A nanobody against Csa5 from Infirmifilum

The binder covered a mostly helical surface of Csa5, a type I-A CRISPR-associated protein. Aromatic and aliphatic side chains lay there among polar ones, bordered by a short loop and a pair of strands. All structures and outcomes here were computed, with each sequence change judged from a predicted interface and none measured.

Target: MEEFESIVRVLRFFAATRNYSFLDRIGNALNPETVEVALRDALRTFSSIYDASPADEKGLKYYEYEEGRRIRLPAKPSEGEVAAFLRAVWQDVGVARRVAIMAMSVPAREER

Starting nanobody: EVQLVESGGGLVQAGGSLRLSCVASGITNRNGLRAWYRQPPGNERDWVATILGSNTDYADSVKGRFTVSRDNAKNTLYLQMNSLEPEDTATYYCWDFLHDIWGQGTLVTVSS

Numbering runs sequentially along each chain. At the start, the binder's CDR3 lay against target F13, F14, N19, S21, F22, T45, I49, Y63 and Y65. CDR1 and CDR2 met the helix bearing T45, I49 and A52, while framework residues Y37 and W47 rested on target D41 and R44. Each trial was built on the best design so far, the incumbent.

Trial 1. With F97Y, the binder was predicted to grip the target more loosely than the starting design did. In CDR3, F97 had nestled among target F13, F14, N19, T45, I49 and Y63, its backbone hydrogen-bonded to N19. The variant could not be placed reliably, but a hydroxyl may be hard to accommodate in so snug and largely nonpolar a pocket.

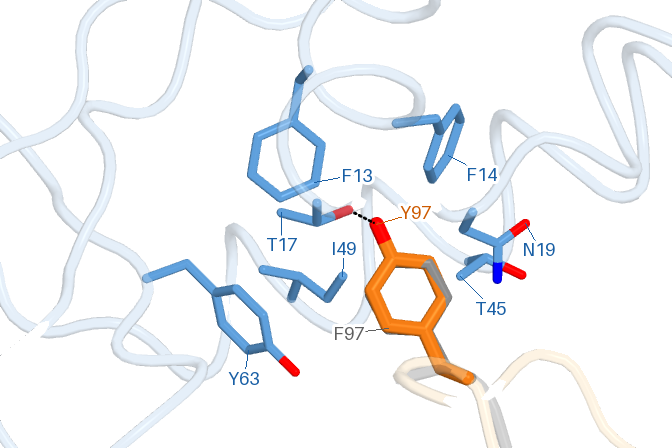
F97Y beside target F13, F14, I49 and Y63, with the old side chain gray, the new one orange and target residues blue. In every panel, a dashed line is a polar contact in that particular model; a bond that most other predictions lack is treated as absent in the text.

Trial 2. D100N made for a worse predicted binder. D100, also in CDR3, had leaned on target N19 and hydrogen-bonded to both S21 and its backbone. The variant's pose was uncertain. Asparagine keeps the size but loses the charge and swaps an acceptor for a donor, suggesting that the carboxylate itself mattered.

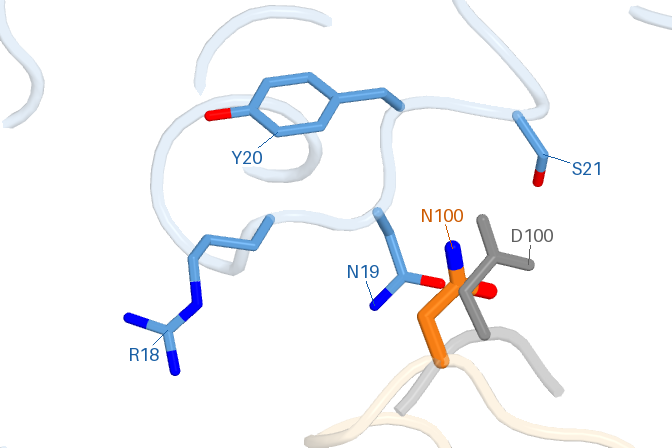
D100N near target N19, Y20 and S21.

Trial 3. Under L33V/L52H/D100G, the modelled interface became weaker. The binder's L33 in CDR1 had touched target T45 and I49, and its L52 in CDR2 had touched I49 and A52. The replacements shortened one leucine, made the other polar and removed the carboxylate at 100. No dependable pose emerged, and their effects could not be separated.

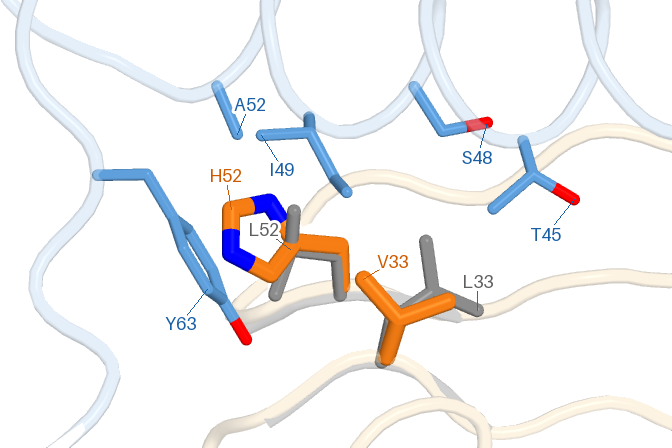
L33V/L52H overlaid on the earlier pose, near target T45, I49 and A52.

Trial 4. Once L52F/F97L was made, the predicted grip was looser than the incumbent's. A ring replaced the leucine facing target I49 and A52, while the aromatic pocket received a smaller, branched side chain. Crowding at the first site or underfilling at the second could explain it, though the new contacts were unresolved.

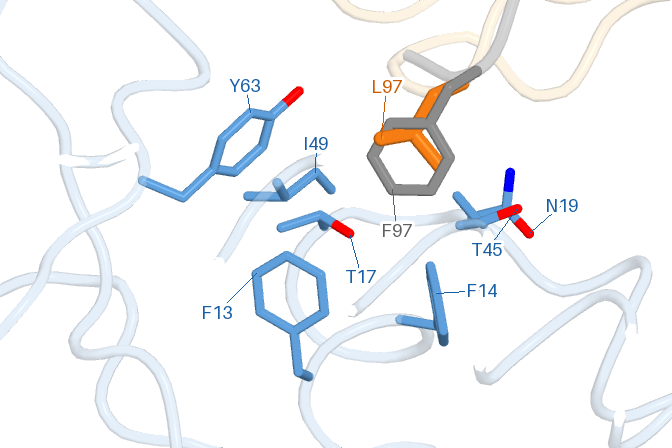
F97L among target F13, F14, I49 and Y63.

Trial 5. F97W gave a poorer binder in the prediction, and no settled pose. Tryptophan remained aromatic but was probably too bulky for the space between target F13, F14, I49 and Y63. Taken with tyrosine, this suggested a pocket selective for shape.

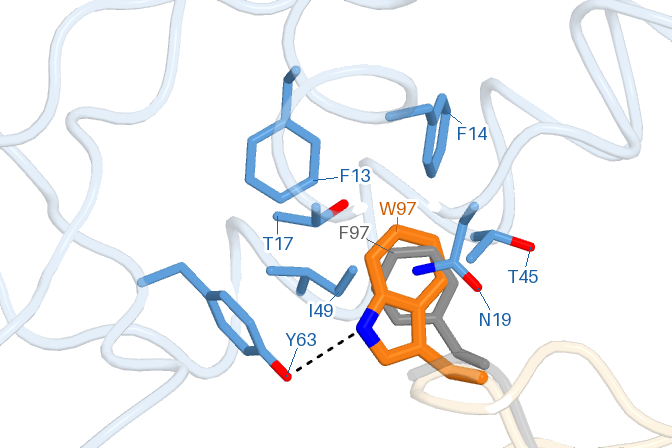
F97W with target F13, F14, T45 and Y63.

Trial 6. Under L98Y, the computed interface became stronger, and this design became the incumbent. L98 in CDR3 had rested against Y65 on a target strand. Tyrosine kept that contact and added a hydrogen bond to the backbone of target E66, a plausible source of the gain. In this design, binder D100 also bonded to the backbone of target Y20.

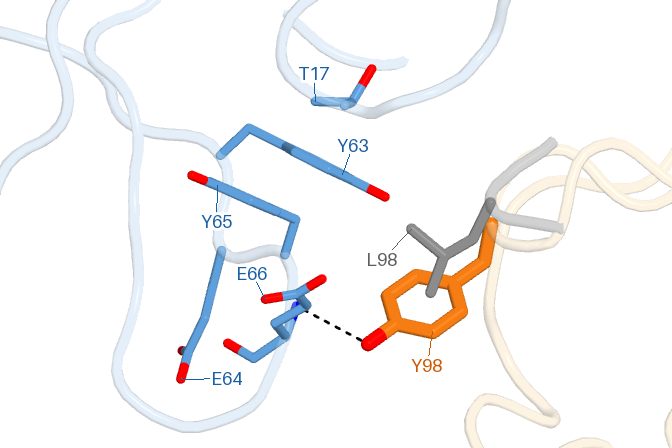
L98Y beside target Y63, Y65 and E66.

Trial 7. With D100E, the binder was expected to hold the target far more loosely than the new incumbent did, and its placement was unclear. The charge survived, but an extra methylene presumably carried it past the position from which aspartate bonded to target Y20 and S21. Reach seemed to matter along with charge.

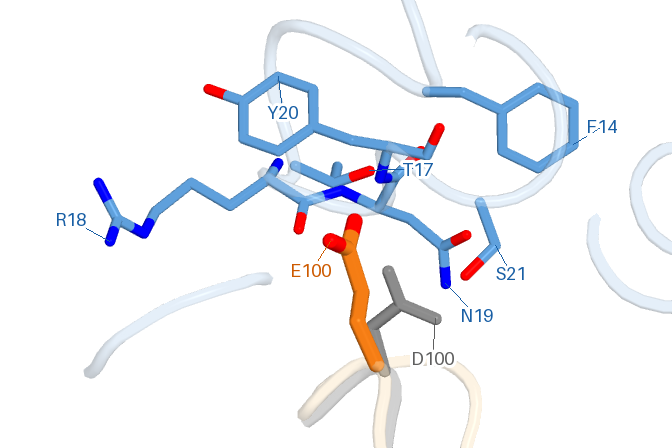
D100E overlaid on the earlier pose, near target N19, Y20 and S21.

Trial 8. T50S/D100P made for a much worse predicted binder, with no trustworthy pose. T50 in CDR2 had only grazed target S48. Proline at 100 could not reproduce aspartate's side-chain hydrogen bonds and would constrain CDR3, making it the likelier cause, although neither replacement was tested alone.

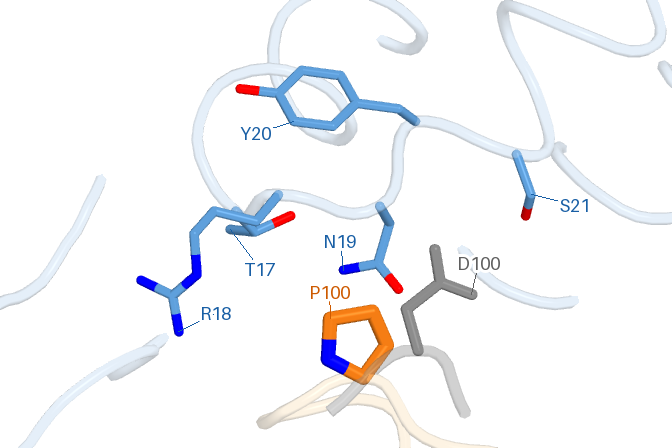
D100P near target N19, Y20 and S21.

Trial 9. Under F97R, the modelled interface became much weaker and lost its defined pose. Arginine offered a flexible, charged side chain where a flat ring had met target F13, F14 and I49. Burying that charge without an acidic partner would probably be costly.

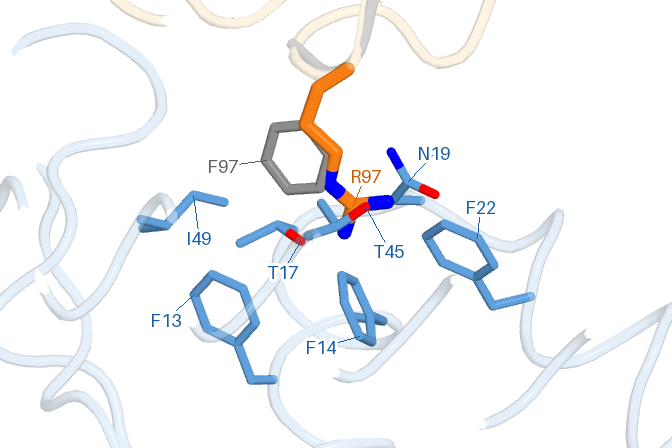
F97R overlaid on the earlier pose, among target F13, F14, F22 and I49.

Trial 10. Once L33V/Y98L/D100N was made, the predicted hold was far looser. This undid the tyrosine's gain, repeated the unfavorable asparagine and shortened the side chain facing target T45 and I49. The complex was too uncertain to read, and valine's share remained unknown.

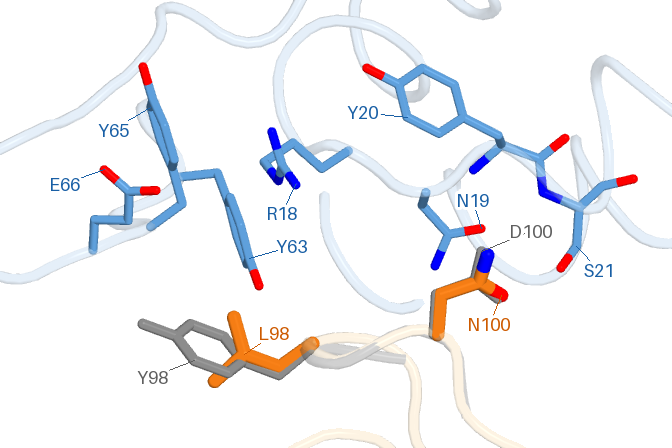
Y98L/D100N overlaid on the earlier pose, near target N19, S21, Y65 and E66.

Trial 11. D100Y produced a far poorer binder by prediction. No firm pose was found, but a large neutral ring seemed ill suited to the spot where a compact carboxylate had bonded to target Y20 and S21.

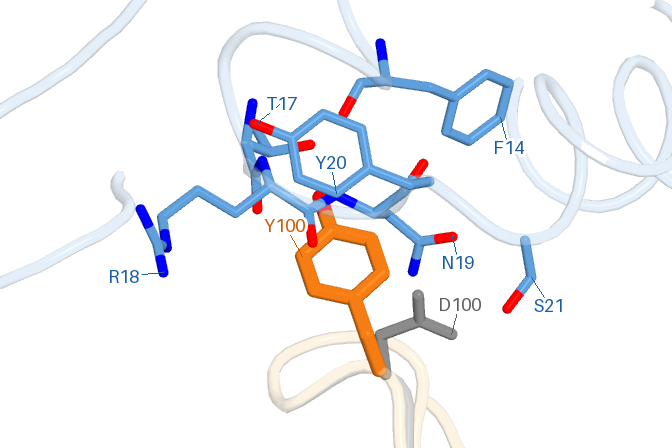
D100Y overlaid on the earlier pose, beside target N19, Y20 and S21.

Trial 12. Under L33S/Y98G/D100N, the computed interface weakened greatly. Serine offered little nonpolar surface to target T45 and I49, glycine left no side chain for Y65, and asparagine again removed the charge near S21. With the binder's position unresolved, the loss could not be apportioned.

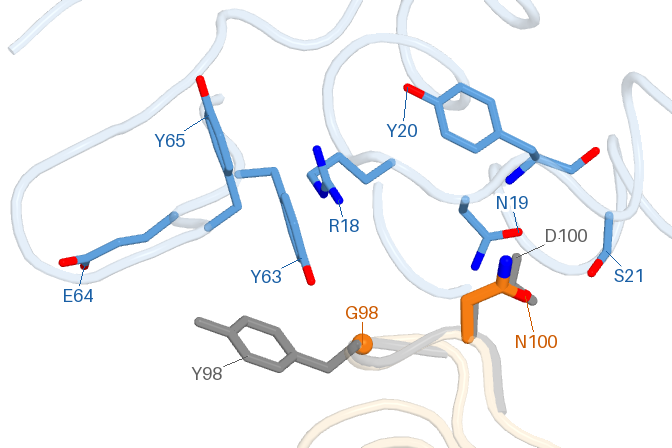
Y98G/D100N overlaid on the earlier pose, near target N19, S21 and Y65.

Trial 13. With L52F/F97L/Y98Q, the binder was predicted to grip far more loosely. This repeated the pair from trial 4, with binder L52 now facing target S48 and A52, and also removed the ring lying on target Y65. The pose was doubtful, and the pair alone had already fared worse, so glutamine could not be singled out.

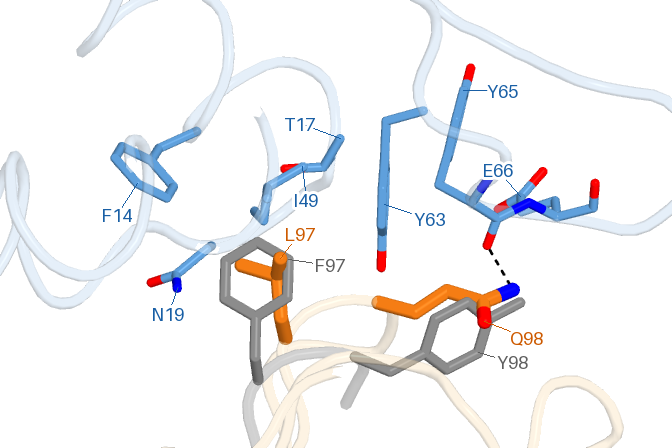
F97L/Y98Q near target F14, I49, Y63 and Y65.

Trial 14. D57E/F97K/Y98F made for a much worse modelled binder that could not be placed with confidence. D57 in CDR2 had made no consistent target contact, and phenylalanine at 98 kept the ring but dropped the hydroxyl. Lysine in the aromatic pocket was the chief suspect, by analogy with arginine.

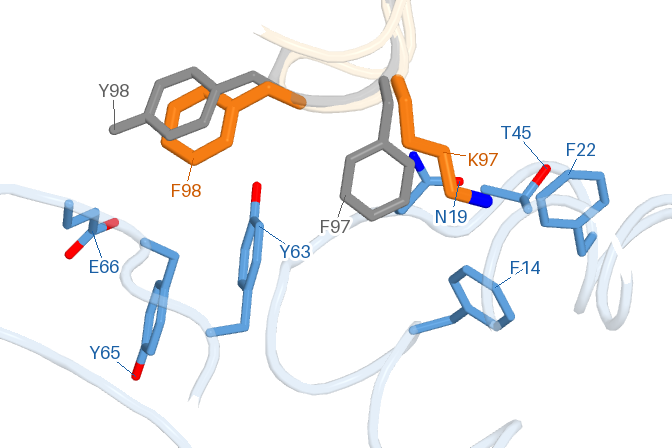
F97K/Y98F overlaid on the earlier pose, near target F14, F22, Y63 and Y65.

Trial 15. Under T50N/L52V, the predicted interface became much stronger, and both replacements were carried forward. Where threonine had merely brushed target S48, asparagine pressed against it and formed a hydrogen bond. Valine kept leucine's contacts with S48 and A52, and binder N55 now reached A52 as well. Two hydrogen bonds disappeared, from binder E44 to target T34 and from binder D100 to the Y20 backbone. CDR2 appeared to sit better on the helix, though the credit belonged to the pair.

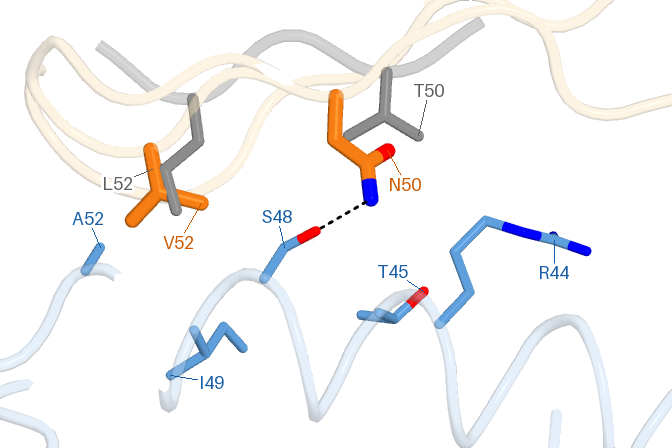
T50N/L52V beside target R44, S48 and A52.

Trial 16. Once N55Q/D57P/Y98I was made, the binder was expected to grip more tightly than the incumbent, which it replaced. The longer Q55 in CDR2 kept target A52 and added D51, while P57 skimmed S48 just as aspartate had. Y98 had by then been lying on target Y65 and E66 and bonding to the Y65 backbone, whereas isoleucine only glanced off Y63. Broader CDR2 contact or a stiffer backbone may have offset that loss, but the contacts did not fully explain the gain.

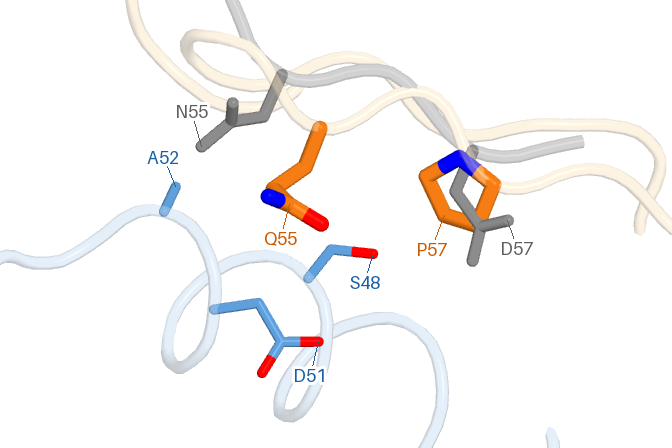
N55Q/D57P near target S48, D51 and A52.

The best design overall came from trial 16 and differed from the start by T50N/L52V/N55Q/D57P/L98I. It was predicted to bind far better than the starting nanobody, with moderate confidence in its interface.

Final nanobody: EVQLVESGGGLVQAGGSLRLSCVASGITNRNGLRAWYRQPPGNERDWVANIVGSQTPYADSVKGRFTVSRDNAKNTLYLQMNSLEPEDTATYYCWDFIHDIWGQGTLVTVSS

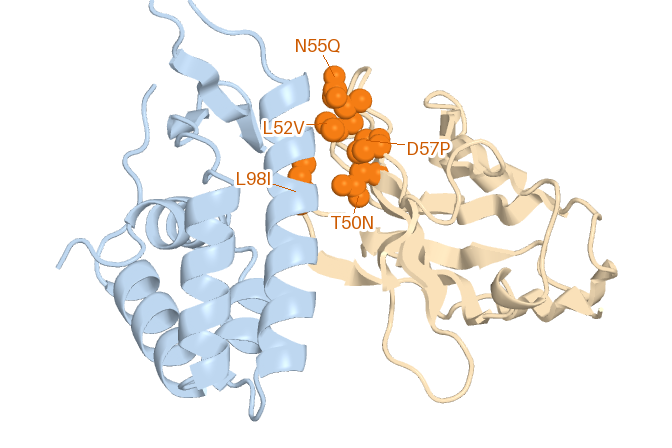
The final complex, with the target pale blue, the binder pale orange and side chains that differ from the start as orange spheres.

For this target, the predictions favored two CDR3 anchors: phenylalanine at 97, filling the pocket around target F13, F14, I49 and Y63, and aspartate at 100, bonding to target S21. They argued against larger rings or positive charge at 97, and against lengthening or neutralizing the side chain at 100. Position 98 was more permissive, since tyrosine helped but the best design did without it.

Along the target helix, the favored CDR2 combined N50, hydrogen-bonded to S48 and the R44 backbone, with a compact V52 against S48 and A52, Q55 reaching D51, and proline at 57. These were supported only in combination. Binder L33 on target T45 and I49, W95 on F22 and T45, Y37 on D41 and W47 on R44 completed the predicted interface. L33 was never changed alone and the other three were never changed at all, so keeping them is the cautious choice.